# Nanobody variants against a DUF1508 domain-containing protein

The target was a DUF1508 domain-containing protein from Pseudomonadota.

Target sequence: MINGTAQEFSGLFNLPGEGFVAQLRNSTGTVLYDKQGLQFLILQRKESGLETRAAEEALARINTLSVTLAVQPV

Starting nanobody, numbered sequentially rather than by an antibody scheme: EVQLVESGGRLVRTGGSLRLSCAASGSISSIWSIGWFRQAPGKEREVVALIWSSWGATWHADFVKGRFTISRDNAKNTVYLQMNSLKPEDTAVYYCAALAFHRGRPYWGQGTQVTVSS

Computed backbone of the complex, before any changes:
């Protein structure tokens, strides 16, 4: 019902001026999500009883990349 | 094109209450959900509460449950955040955000400052 039933995390991009965005794909199409859009999506799917694994993986990847880039290893 | 305008942020004492408003205009029929995020200095934005347009269900983050309540007035296209039992850690800029159908990046308001003094 809501944005399809299954989702796949299919890409990650660093867009100028916007930062990291995640490509998620389902039976109804492909959408690019930023970090806050993923937070909306995860909560929406949980409220509807749908799987959130792909969206949570995407959010974790964005969070990890943001921390890694902020820390300068020597 | 969706425009969101927050209002109601101000200085309040610990234990006080405050209601924030978010007026939505433009192509609002495409809005799937609206909610509140907040950002304290040096922290990332965090989701506070959401309300879904199609059935009116709500969700609140655990750190505000029992204290904050999101609600909606469809006649005014306005979403509210009632904040009770405020604590200094609630100090932040509060942003209204809306996610439209088929769009993975929210529309954002300009934010309204809430400051809770001890």
């Amino acid at each position: 019902m809501i944005n399809g039933t299954a989702q796949e995390f299919s890409g990650l991009f660093n867009l100028p001026g916007e930062g990291f965005v995640a490509q998620l794909r389902n039976s109804t199409g492909t959408v690019l999500y930023d970090k806050q859009g993923l937070q909306f999506l995860i909560l929406q799917r949980k409220e509807s009883g749908l799987e959130t694994r792909a969206a949570e993986e995407a959010l974790a990847r964005i969070n990890t990349l943001s921390v890694t880039l902020a820390v300068q290893p020597v | 094109e969706v425009q969101l305008v927050e209002s109601g942020g101000r200085l309040v004492r610990t234990g006080g209450s405050l209601r924030l408003s978010c007026a939505a205009s433009g192509s609002i029929s495409s809005i799937w959900s609206i909610g509140w995020f907040r950002q304290a200095p040096g922290k990332e934005r965090e989701v506070v509460a959401l309300i879904w347009s199609s059935w009116g269900a709500t969700w609140h983050a655990d750190f505000v449950k029992g204290r904050f309540t999101i609600s909606r007035d469809n006649a005014k296209n306005t979403v509210y955040l009632q904040m009770n039992s405020l604590k200094p850690e609630d100090t932040a800029v509060y942003y209204c955000a809306a996610l439209a159908f088929h769009r993975g990046r929210p529309y954002w308001g300009q934010g309204t400052q809430v400051t809770v003094s001890s």

None of these binders was made or assayed; all structures and binding effects are predictions.

## CDR1 and CDR3 at the target surface

The first step, G35V in CDR1, made predicted binding weaker. Binder G35 had only grazed F40, in a target helix, and with valine there the complex could not be modelled reliably. Glycine has no side chain, so valine may have needed room that was not available. The starting nanobody remained the parent sequence, the best design so far and the basis for the next swap.

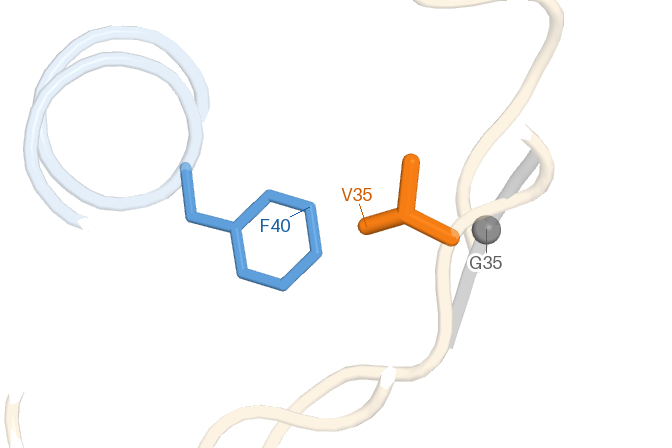
Binder swap G35V beside target F40, with the old side chain in gray, the new one in orange and target residues in blue. Dashes in these pictures mark polar contacts in a single prediction; a bond that most other predictions lack is treated as absent in the text.

Under A100G, in CDR3, predicted binding to the target was essentially unaffected. Neither alanine nor glycine held a lasting contact with the target, which suggested that the lost methyl group had contributed little. The swap was not kept.

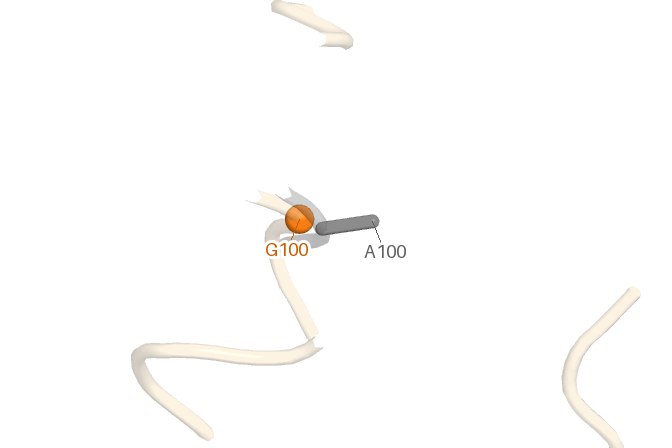
Binder swap A100G, with no target residue near enough to be drawn.

What A97F produced was far weaker predicted binding. The small methyl group of binder A97, in CDR3, had rested against target F40, whereas the variant had no dependable placement. Two aromatic rings can stack favorably, but a space that suited alanine probably could not hold a second ring. Alanine stayed.

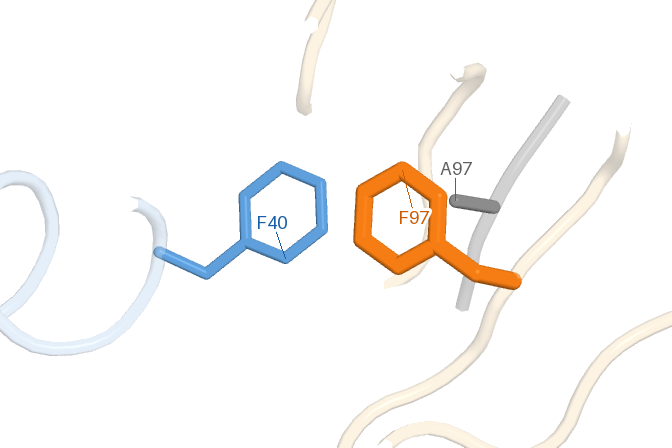
Binder swap A97F beside target F40.

Against the target, the G35W variant was predicted to perform far worse than the parent sequence. Glycine's marginal contact with target F40 gave way to a model too uncertain to interpret. Tryptophan cost more than valine had, consistent with crowding that grew with side-chain size, and G35 was retained.

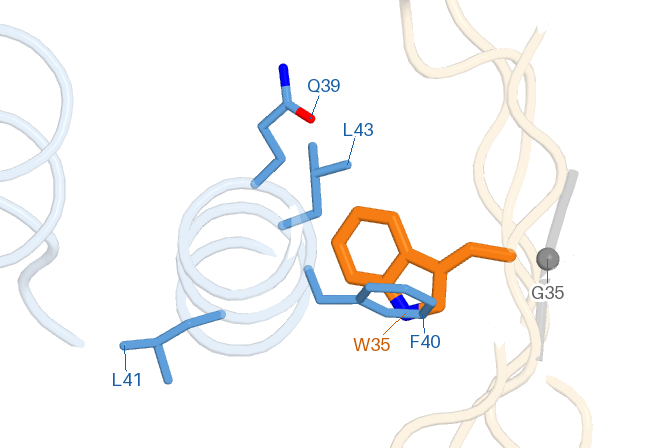
Binder swap G35W, laid onto the parent sequence's pose, with target Q39, F40, L41 and L43.

Logged G104M, in CDR3. Predicted affinity for the target: much worsened. Binder G104 had formed a backbone-to-backbone hydrogen bond with target D34, and no convincing complex emerged with methionine. Such a bond brings two main chains close together, perhaps too close here to admit a side chain. The swap was dropped.

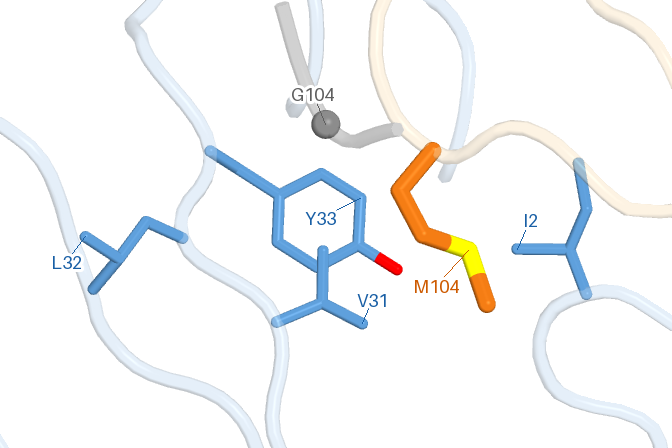
Binder swap G104M with target I2, V31, L32 and Y33.

## Target residues from D34 to E47

Once L50F was made in CDR2, the binder was expected to grip the target more loosely than the parent sequence did. Leucine had lain against target F40 and L43, while the variant's position was unresolved. Both side chains are hydrophobic, so the likelier problem was the larger, rigid shape of the ring. L50 stayed.

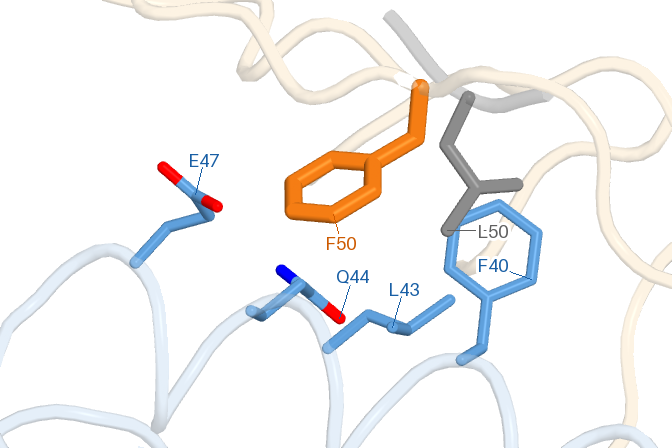
Binder swap L50F with target F40, L43, Q44 and E47.

G104V made computed binding far weaker. Where glycine had bonded to the backbone of target D34, valine left no trustworthy arrangement to inspect. A short, branched side chain thus fared much like a long, flexible one, pointing to a need for glycine's small size or its backbone freedom. The parent sequence stood.

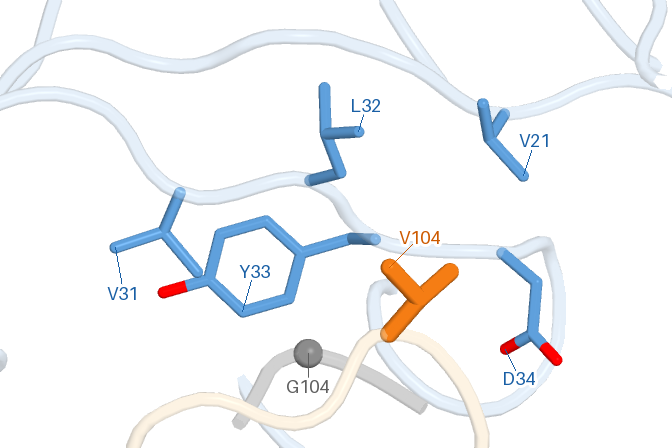
Binder swap G104V with target V21, V31, L32, Y33 and D34.

Under W52V, in CDR2, predicted binding to the target was better. Tryptophan had leaned on target L43, Q44 and E47; valine kept Q44 and E47 but no longer reached L43. The lost contact did not explain the gain, though a compact side chain may have sat more comfortably against the helix. W52V was carried into the parent sequence.

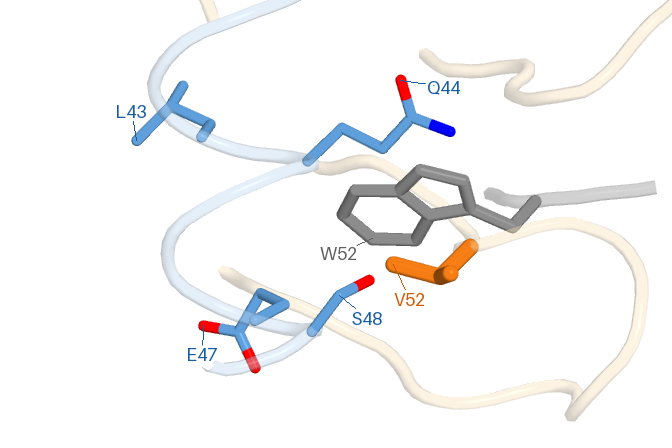
Binder swap W52V with target L43, Q44, E47 and S48.

What W32A produced, added to W52V, was tighter predicted binding. Binder W32, in CDR1, had pressed against target Q44, which alanine only brushed. Elsewhere, binder S33 gained a hydrogen bond to target Q44, binder V47 met target F40, and binder L99 met target L41. In exchange, binder S33 and P106 lost contact with target F40, and binder V52 with target E47.

Removing the bulky ring plausibly let the interface resettle and gave the amide of target Q44 a polar partner. W32A/W52V became the parent sequence.

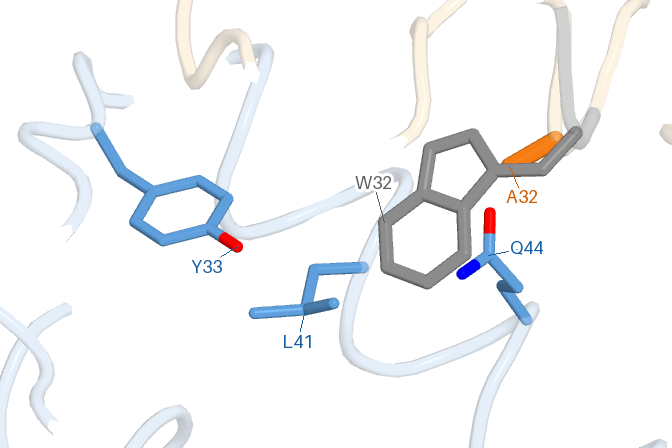
Binder swap W32A with target Y33, L41 and Q44.

## CDR3 near target E18 and D34

Against the target, the R105P variant was computed to perform far worse than the parent sequence. Binder R105 had formed a salt bridge with target E18 and lain along target D34; the proline variant could not be placed with confidence. Proline removes the positive charge and also restricts the backbone, and this step could not separate those effects. Arginine was retained.

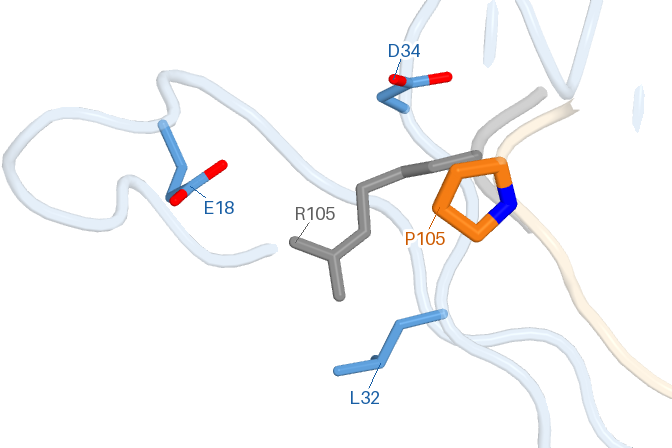
Binder swap R105P with target E18, L32 and D34.

Logged G104F. Modelled affinity for the target: sharply worsened. In this parent sequence, binder G104 shared backbone hydrogen bonds with target L32 as well as D34. Phenylalanine yielded no credible bound structure, presumably because it too interfered with that close approach of the chains. It was set aside.

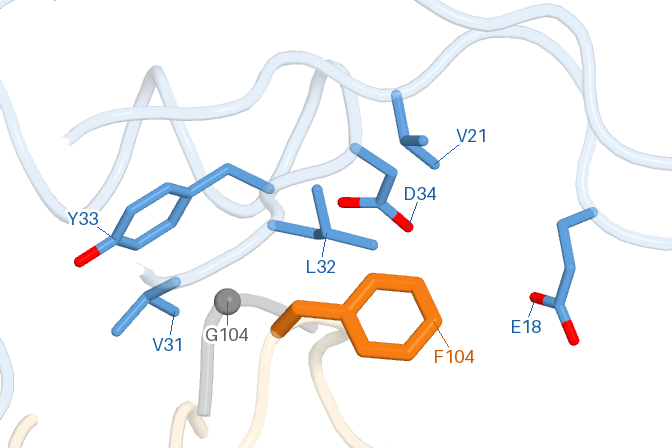
Binder swap G104F with target E18, V21, V31, L32, Y33 and D34.

## CDR2 beside target E47, and CDR3 beside the strand

Once W55N was made in CDR2, the binder was predicted to grip the target more tightly than the parent sequence did. Tryptophan had merely skimmed target S48, whereas asparagine formed a hydrogen bond to the backbone of target E47. A small amide with a defined partner probably suited this polar spot better than a large, mostly unengaged ring. The parent sequence became W32A/W52V/W55N.

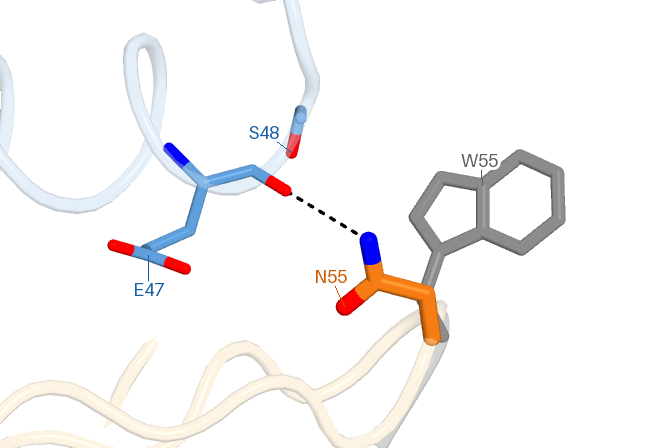
Binder swap W55N with target E47 and S48.

A57R, also in CDR2, made predicted binding no different to speak of. Alanine had scarcely reached target E47, and arginine lay against it more fully. Despite their opposite charges, no salt bridge appeared, which may be why the added contact brought no clear benefit. The swap was not adopted.

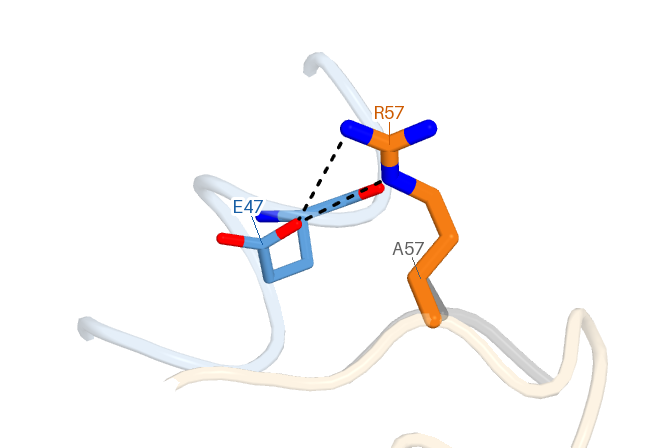
Binder swap A57R beside target E47.

Under G104R, modelled binding to the target was far worse. Glycine had maintained its backbone bond to target D34, but the arginine variant's binding geometry was uncertain. Even with target E18 and D34 nearby, a positive side chain fared as poorly as the hydrophobic ones, again implicating space or backbone shape. G104 stayed.

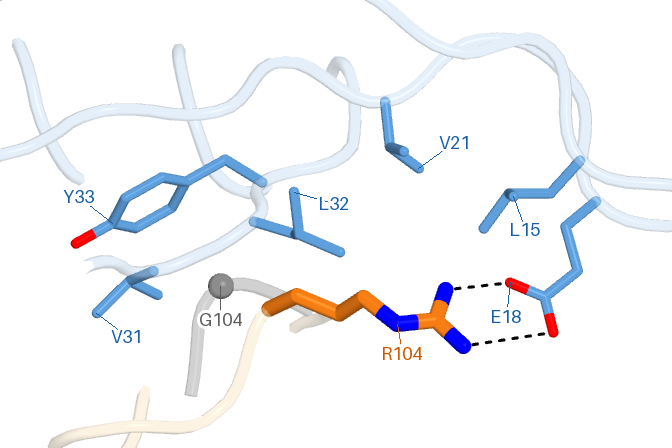
Binder swap G104R with target L15, E18, V21, V31, L32 and Y33.

What H102N produced, in CDR3, was practically unaltered predicted binding. Histidine had made glancing contact with target I2 and V31, and asparagine did so with V31 alone. Such light contacts seemed to carry little weight, and the parent sequence was unchanged.

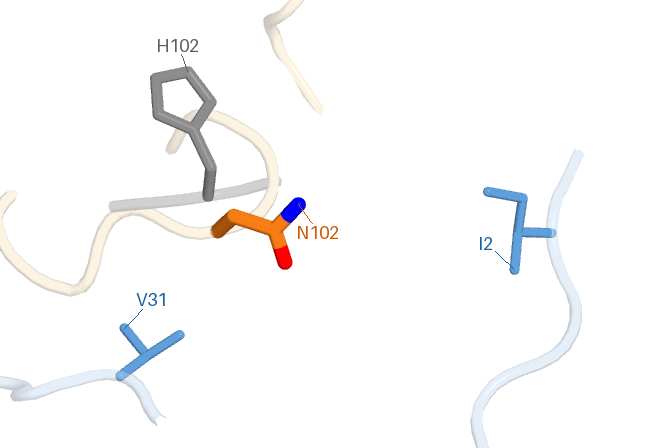
Binder swap H102N with target I2 and V31.

Against the target, the T58H variant was predicted to perform about on par with the parent sequence. Both threonine and histidine at this CDR2 position lay just within reach of target E47. The ring apparently found nothing new to engage, and T58 was kept.

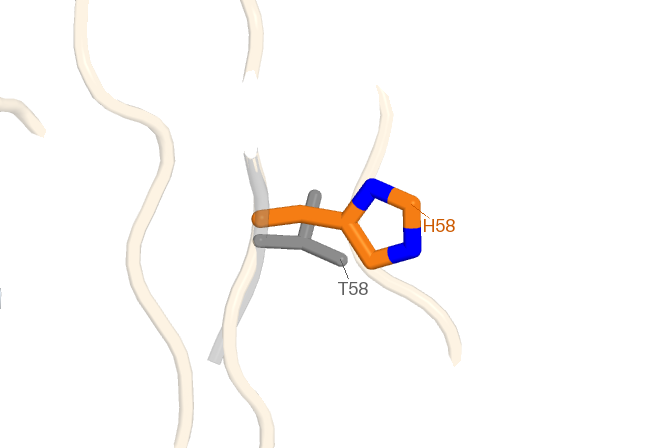
Binder swap T58H, with no target residue close enough to appear.

Logged V52L. Predicted affinity for the target: worsened. Valine had rested on target Q44, and the longer leucine reached target E47 as well. Meanwhile, binder P106 regained its contact with target F40 and binder V47 lost its own. Since valine outranked both leucine and tryptophan, extra bulk here may have shifted the binder's seating on the helix unfavorably. V52 was retained.

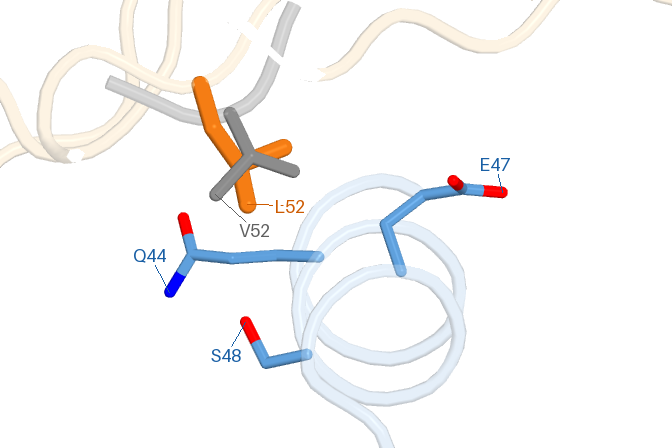
Binder swap V52L with target Q44, E47 and S48.

## The whole interface

The best design overall was W32A/W52V/W55N. It was predicted to bind far better than the starting nanobody, with moderate confidence in the modelled interface.

Final sequence: EVQLVESGGRLVRTGGSLRLSCAASGSISSIASIGWFRQAPGKEREVVALIVSSNGATWHADFVKGRFTISRDNAKNTVYLQMNSLKPEDTAVYYCAALAFHRGRPYWGQGTQVTVSS

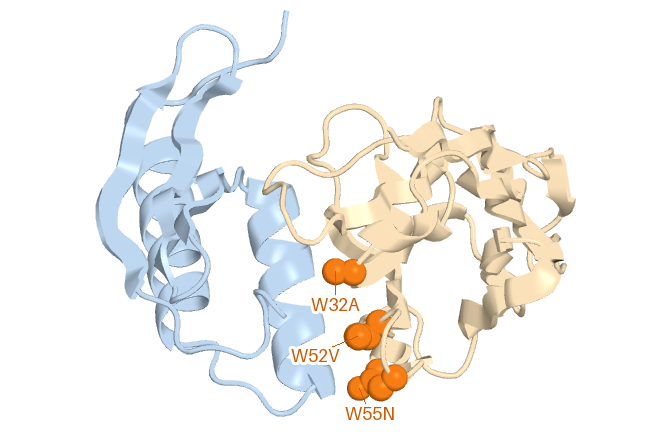
The whole final complex, with the target in pale blue, the binder in pale orange and the side chains that differ from the start as orange spheres.

The predictions favored a closely fitted hydrophobic surface over target F40, L41 and L43, supplied by binder F37, V47, L50, W59, A97 and L99. Binder P106 and W108 lay against target Q36, and binder E44 formed a salt bridge with target K35. Of these binder positions, only 50 and 97 were varied, and they preferred leucine and alanine, respectively, to phenylalanine. Nearby binder position 35 did best as glycine.

In CDR3, the models favored glycine at 104, bonded to the backbone of target D34, and arginine at 105, paired with target E18. Near target Q44, E47 and S48, they favored smaller residues over tryptophan: alanine at binder position 32, with neighboring S33 bonding to target Q44, valine at 52, and a hydrogen-bonding asparagine at 55. The swaps tried at binder positions 57, 58, 100 and 102 mattered little.

The changes to avoid, by these predictions, were added bulk around target F40, anything larger than valine at binder position 52, a side chain at 104, and proline at 105.